Client: The target is a bacterial HicB-like antitoxin of toxin-antitoxin system domain-containing protein, possibly just one domain: MKIFNYNIFLRPEPEGGYTVFVPSLPGCITYGKDIAEAREMAKDAIGAYLHVLKKEGKSIPTDDQSIVASVQIKSYRGRQEQHQRVYA

The starting nanobody, numbered sequentially, is: QVQLVESGGGLVQAGDSLRLSCAASGLTFSTLAMGWFRQAPGREREFVASIDLIVGGTYGTDSVKGRFAISRDNAKNTMYLQMNSLKPEDTAVYYCAAWTRISSTSLQRYWGQGTQVTVSS

Here is the predicted structure of the unmutated complex.
Amino acid sequence: MKIFNYNIFLRPEPEGGYTVFVPSLPGCITYGKDIAEAREMAKDAIGAYLHVLKKEGKSIPTDDQSIVASVQIKSYRGRQEQHQRVYA
Amino acid sequence: QVQLVESGGGLVQAGDSLRLSCAASGLTFSTLAMGWFRQAPGREREFVASIDLIVGGTYGTDSVKGRFAISRDNAKNTMYLQMNSLKPEDTAVYYCAAWTRISSTSLQRYWGQGTQVTVSS
């Protein structure tokens, strides 16, 4: 048995629910009314996407070795280098 | 800018078939998918089906699986929703949507104006 991992992105929508897309599988986009449904819909959509790739003999991307990380940057108010100084 | 115009809605009886069309303009290579949502009176808008524009996979909700089929005519930039075995609970305004990639992790979603489908028992 081989398990493939795919990172999914869940975007909350104004009408409620989440758009789900799979960055490593362009075009693999679906929707769920809550996070639980979004995960299940993603599994179904990924399965269908992979089926088409296999049928067409195309390579199967995977996120097995991908790393998801976050970095913090300071919300720095733009510093204008505006110095009006008179040298004595 | 993506613009979407639905057509093909109408009044039909339970058991009938109907085909909706969504004419799209302004599609780019960054437009990754299109789909259909629907909204019945007093209910939240719900997802029906989507088609990816990269490999052509189709994905639909359980409630319409086996009855609705989504497809696309690439030459005409038109997406279709073939609805068979219609039931009164399929009555809703049907909306076309498209997703265009802004970045590797960000999408812009576009909507059409909607087309009314009414299924009488």

Consultant: All structures and binding effects here are computed rather than measured.

Client: The first design is V55→I/Y59→N, in the binder's CDR2. V55 rests against target Y49 and V52, and Y59 against target A45 and A48. What happens?

Consultant: The pair is predicted to strengthen binding and becomes the parent sequence. I55 additionally reaches target L53, while N59 stays against A45 and hydrogen-bonds to target T30 and D44. Fuller hydrophobic packing and a better polar match could both contribute.

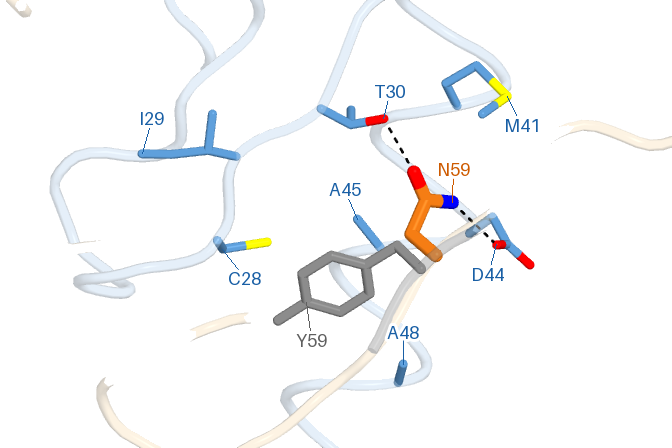
Y59→N near target T30, D44 and A45, with the old side chain gray, the new one orange and target residues blue. The close-ups each come from a single predicted structure, whose polar contacts are dashed; the text goes by what most predictions agree on, which may be fewer bonds.

Client: What about I55→K/G57→W? I55 lies against target Y49, V52 and L53, and G57, also in CDR2, grazes V52.

Consultant: It scores far below the parent sequence, with no reliable binding pose. A charge on that hydrophobic patch or a bulky ring replacing glycine could be responsible.

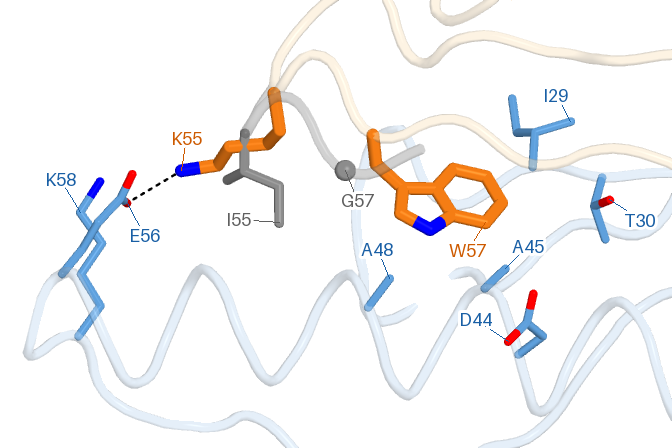
I55→K/G57→W with target D44, A45, A48, E56 and K58.

Client: In CDR3, W99 sits against target T19 and I29. How does W99→Q fare?

Consultant: This substitution alone is predicted to weaken binding greatly, leaving the pose uncertain. The broad indole probably covers these strand residues in a way that a smaller, polar glutamine cannot.

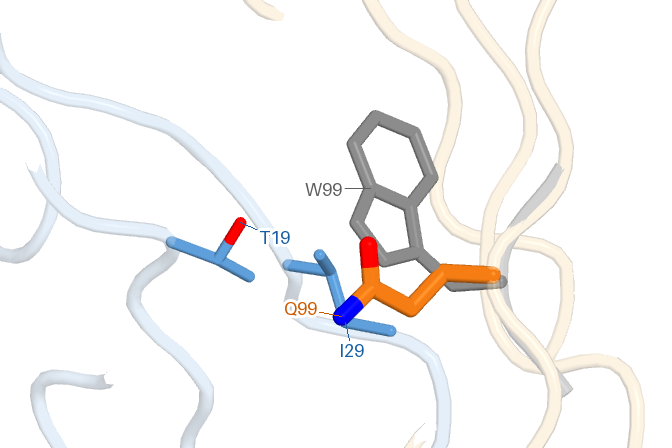
W99→Q laid onto the earlier design's pose, beside target T19 and I29.

Client: Next is D52→E/I55→N. In CDR2, D52 touches target G27 and Y49, near I55's hydrophobic patch.

Consultant: The design falls far below the parent sequence and cannot be placed with confidence. Glutamate may be too long for the site, or asparagine may cover the patch poorly.

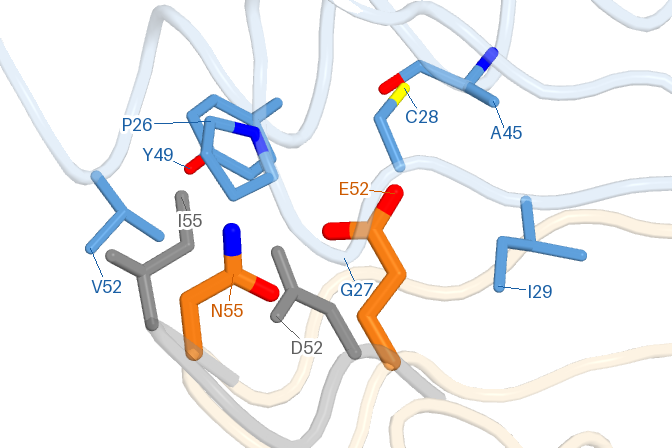
D52→E/I55→N with target P26, G27, Y49 and V52.

Client: And N59→Y/R109→K? N59 hydrogen-bonds to target T30 and D44, while R109, in CDR3, lies along target E13 and forms salt bridges with E13 and E15.

Consultant: Predicted binding is much weaker. Y59 meets target C28, A45 and A48 without the hydrogen bonds, and binder I55 loses target L53. K109 keeps the salt bridges but not the packing on E13, so either substitution may be costly.

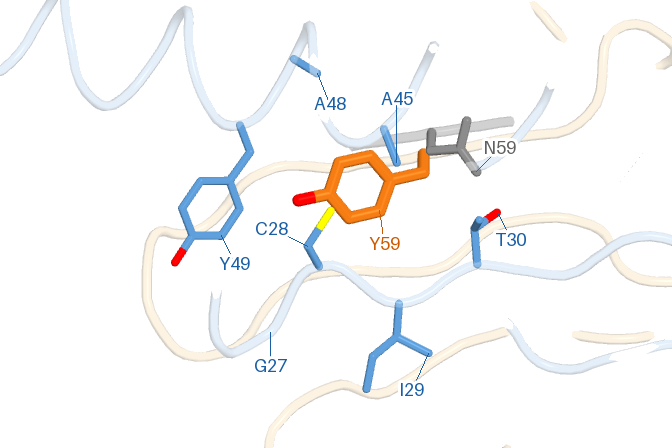
N59→Y with target C28, T30, A45 and A48.

Client: Suppose we take N59→T/S106→T. N59 links target T30 and D44, and S106, in CDR3, only brushes target F21.

Consultant: That scores below the parent sequence. T59 keeps D44 and A45 but misses T30. T106 settles against target R11, while binder L107 loses its backbone hydrogen bond to R11. The lost hydrogen bonds plausibly outweigh the new packing.

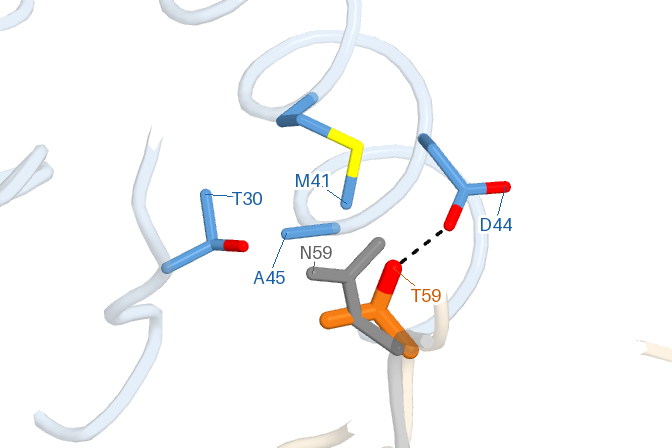
N59→T with target T30, M41, D44 and A45.

Client: How about G57→H/N59→R, replacing the glycine near target V52 and the asparagine bonded to target T30 and D44?

Consultant: It is predicted to weaken binding sharply, and no dependable pose emerges. Arginine might seem a good partner for D44, but both new side chains are much larger and may crowd the target's helix.

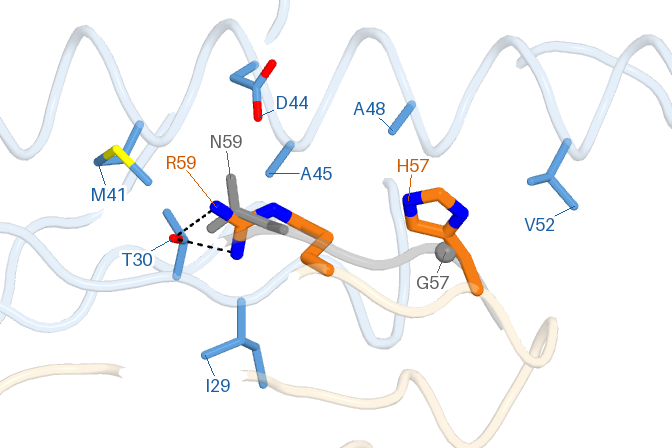
G57→H/N59→R with target T30, D44, A48 and V52.

Client: Then N59→Y/S104→D? Besides the asparagine at target T30 and D44, this replaces a CDR3 serine that skims target F21 and P23.

Consultant: The design scores below the parent sequence. Y59 again trades hydrogen bonds for packing, binder I55 again loses target L53, and D104 stays peripheral. Both returns to tyrosine do poorly, which suggests asparagine suits position 59, though neither isolates it.

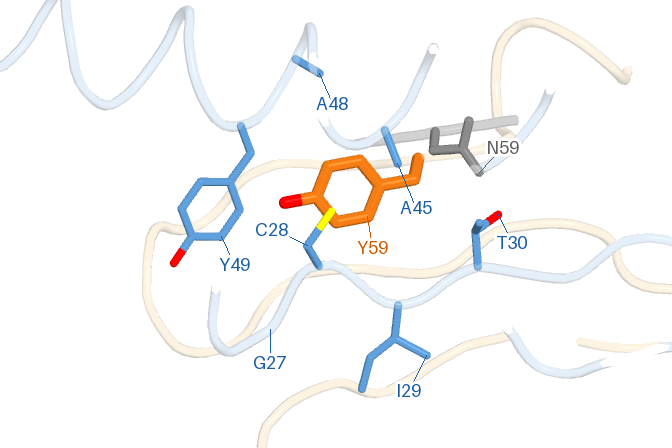
N59→Y with target C28, T30, A45 and A48.

Client: What of I55→Q/S106→K? I55 covers target Y49, V52 and L53, and S106 is at the edge of target F21.

Consultant: Predicted binding is about unchanged, so the parent sequence stays. Q55 keeps the packing and hydrogen-bonds to target K58, while K106 only grazes target R11 and F21. Position 55 can apparently accept a polar group that finds a partner.

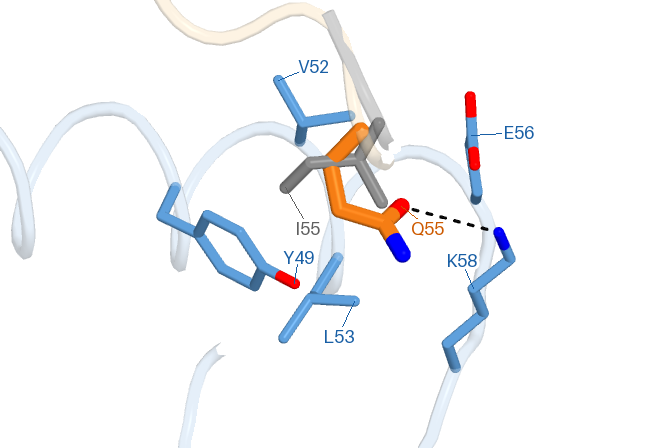
I55→Q with target Y49, V52, L53 and K58.

Client: R109 pairs with target E13 and E15. What does R109→H do?

Consultant: It is predicted to weaken binding. H109 makes only glancing contact with target R11, E13 and T19, and the salt bridges disappear. Shorter and mostly neutral, histidine probably lacks the reach and charge these glutamates favor.

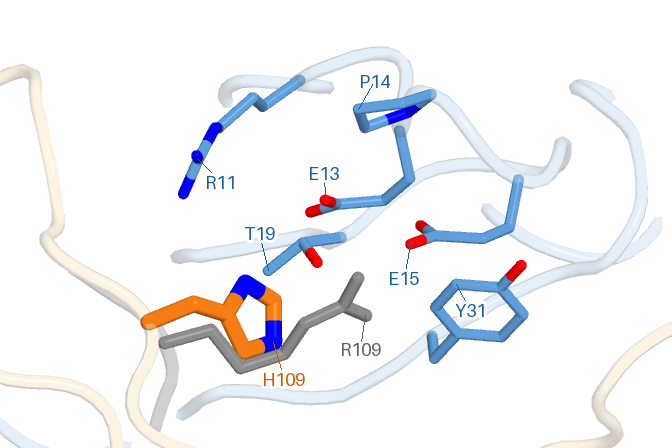
R109→H with target R11, E13, E15 and T19.

Client: Consider S50→L/I54→L in CDR2. S50 hydrogen-bonds to the backbone of target I29, and I54 leans on target P26.

Consultant: This scores below the parent sequence. L54 keeps P26, but L50 can only pack against I29. Binder N59 bonds to that backbone and releases target D44, binder D52 leaves target Y49, and binder L107 loses its bond to target R11. Extra bulk at 50 may be shifting the interface.

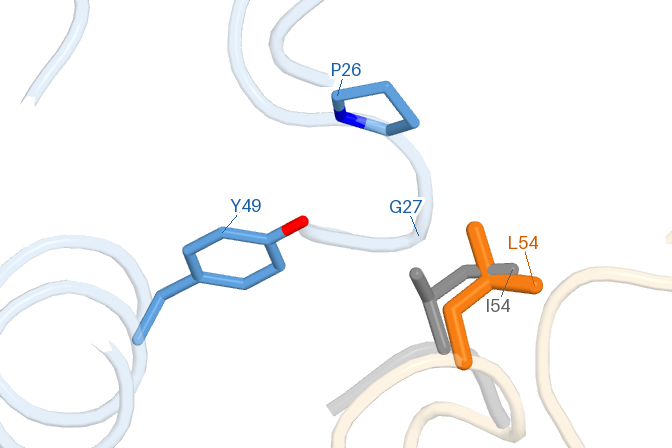
I54→L with target P26, G27 and Y49.

Client: And I55→W/R109→Y, at the hydrophobic patch around target V52 and the salt bridges to target E13 and E15?

Consultant: Predicted binding drops steeply, with no trustworthy pose. Tyrosine removes the positive charge and tryptophan may overfill the patch, but their effects cannot be separated.

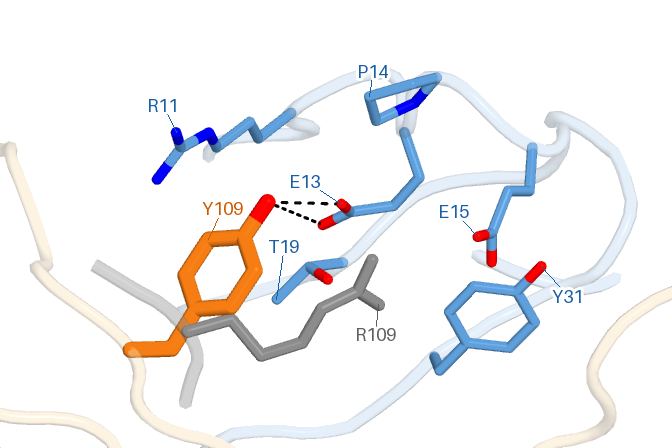
R109→Y with target R11, E13, E15 and Y31.

Client: D52 touches target G27 and Y49. How does D52→N compare?

Consultant: It is predicted to strengthen binding and becomes the parent sequence. N52 keeps those contacts and hydrogen-bonds to the backbone of target P26 and G27, although binder I55 loses target L53. The likely reason is that an amide of nearly the same size can donate to backbone carbonyls, which aspartate cannot.

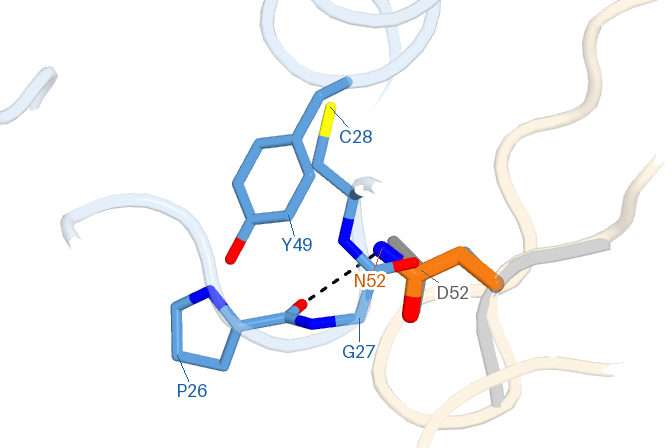
D52→N with target P26, G27, C28 and Y49.

Client: With N52 bonded to the backbone of target P26 and G27, what about N52→R?

Consultant: It scores far below the parent sequence. R52 touches target G27 and Y49, but those hydrogen bonds vanish. Binder L32 gains G27, while binder S50 loses its bond to target I29 and binder I54 leaves P26. Arginine seems too long to sit there without displacing its neighbors.

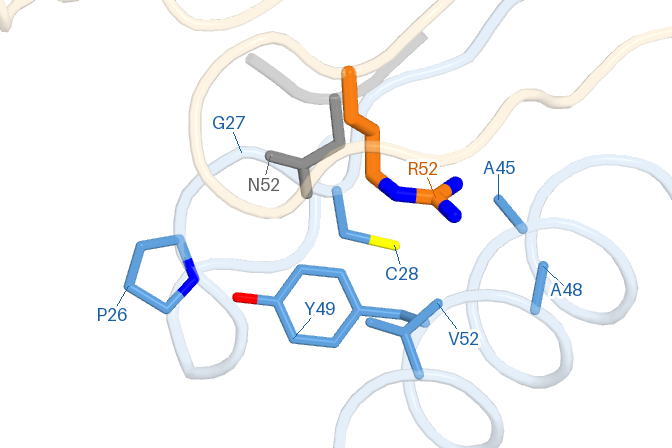
N52→R with target P26, G27, C28 and Y49.

Client: Next, N52→Y/I55→M. N52 holds that same target loop, and I55 now rests on target Y49 and V52.

Consultant: The pair is predicted to weaken binding severely, and its pose is unresolved. Every larger residue at 52 has accompanied a big drop, so tyrosine is the likelier cause, though methionine may contribute.

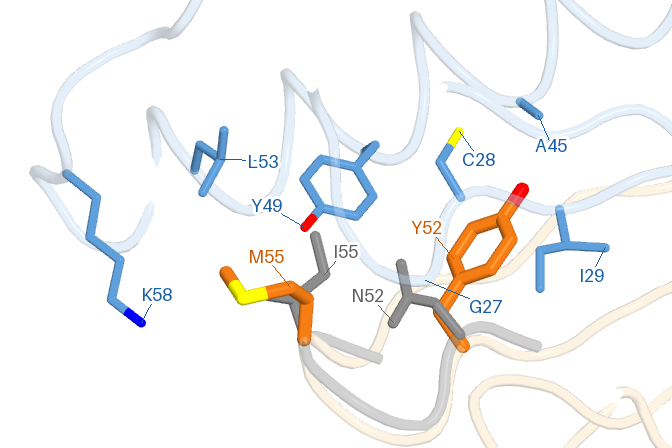
N52→Y/I55→M with target G27, Y49, L53 and K58.

Client: What happens with G57→A/T105→L? G57 grazes target V52, and T105, in CDR3, contacts target F9.

Consultant: It scores above the parent sequence and takes its place. A57 nestles against target A48, and L105 spans target F9 and P23. Either modest hydrophobic addition could explain the gain, which comes despite binder N52 leaving target Y49 and binder R109 approaching the like charge of target R11.

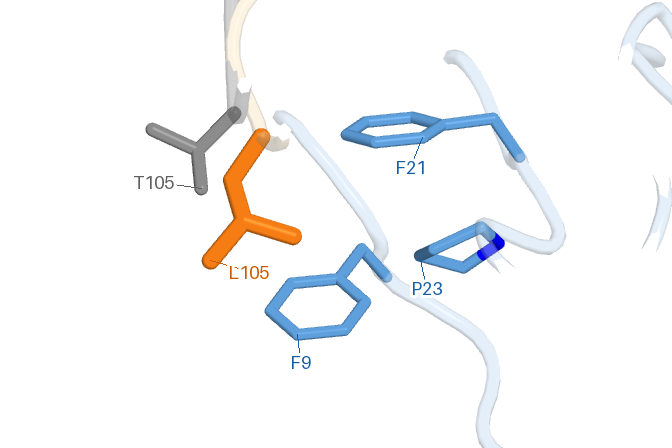
T105→L with target F9, F21 and P23.

Client: S104 only brushes target F21. Does S104→E matter?

Consultant: Predicted binding holds about level, and the substitution is not kept. E104 merely skims target F21 and P23, so its charge probably remains in solvent.

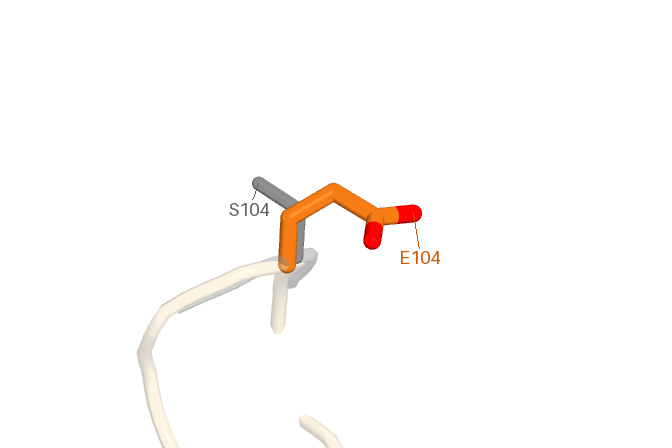
S104→E, with no target residue close enough to be drawn.

Client: And T58→P/I102→V? T58, in CDR2, lightly touches target A48, and I102, in CDR3, has no stable target contact.

Consultant: The design scores below the parent sequence. The contacts are essentially unchanged and do not explain why.

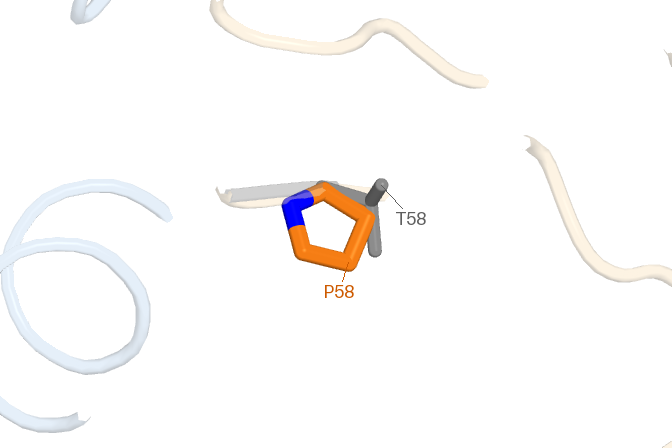
T58→P, with no target residue near enough to be drawn.

Client: What about F29→S/T58→P? Binder F29, in CDR1, has no lasting target contact, and T58 is at the fringe of target A48.

Consultant: This is predicted to weaken binding. S29 stays off the target, P58 still grazes A48, and binder N52 regains target Y49, so the contacts offer no explanation. Proline, shared with the previous design, may strain CDR2, but it never appears alone.

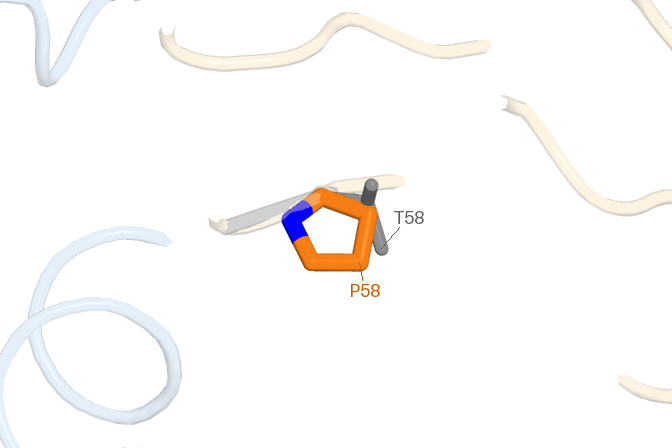
T58→P, shown without target residues because none is close enough.

Client: Which design is best overall?

Consultant: The one carrying D52→N/V55→I/G57→A/Y59→N/T105→L, which scores far above the start and has a confidently predicted interface: QVQLVESGGGLVQAGDSLRLSCAASGLTFSTLAMGWFRQAPGREREFVASINLIIGATNGTDSVKGRFAISRDNAKNTMYLQMNSLKPEDTAVYYCAAWTRISSLSLQRYWGQGTQVTVSS

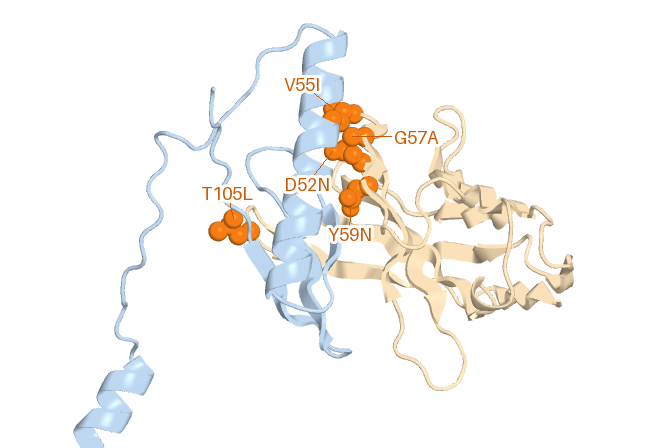
The final complex, with the target pale blue, the binder pale orange and side chains that differ from the start as orange spheres.

Client: So what does this target want from a binder?

Consultant: The predictions favor a hydrophobic cover over its strands. Binder L32, A33, W99 and L107 surround target I29, and the large ring at 99 looks especially important. Framework F37 and F47 meet target Y31, and leucine at 105 reaches target F9 and P23.

In CDR2, they favor compact hydrogen-bonding side chains: serine at 50 for the target's I29 backbone, asparagine at 52 for its P26 and G27 backbone, and asparagine at 59 for its T30 and D44. Modest hydrophobic residues fit alongside, with I54 on target P26, I55 on target Y49 and V52, and A57 on target A48. Glutamine also appears tolerable at 55.

Positive charge suits the acidic spots in the models, with binder R109 at target E13 and E15 and framework K65 at target D44. The predictions argue against shrinking W99, enlarging 52 or removing the charge at 109. With less certainty, since these come from paired substitutions, they also disfavor bulk at 50, 57 and 59 and proline at 58.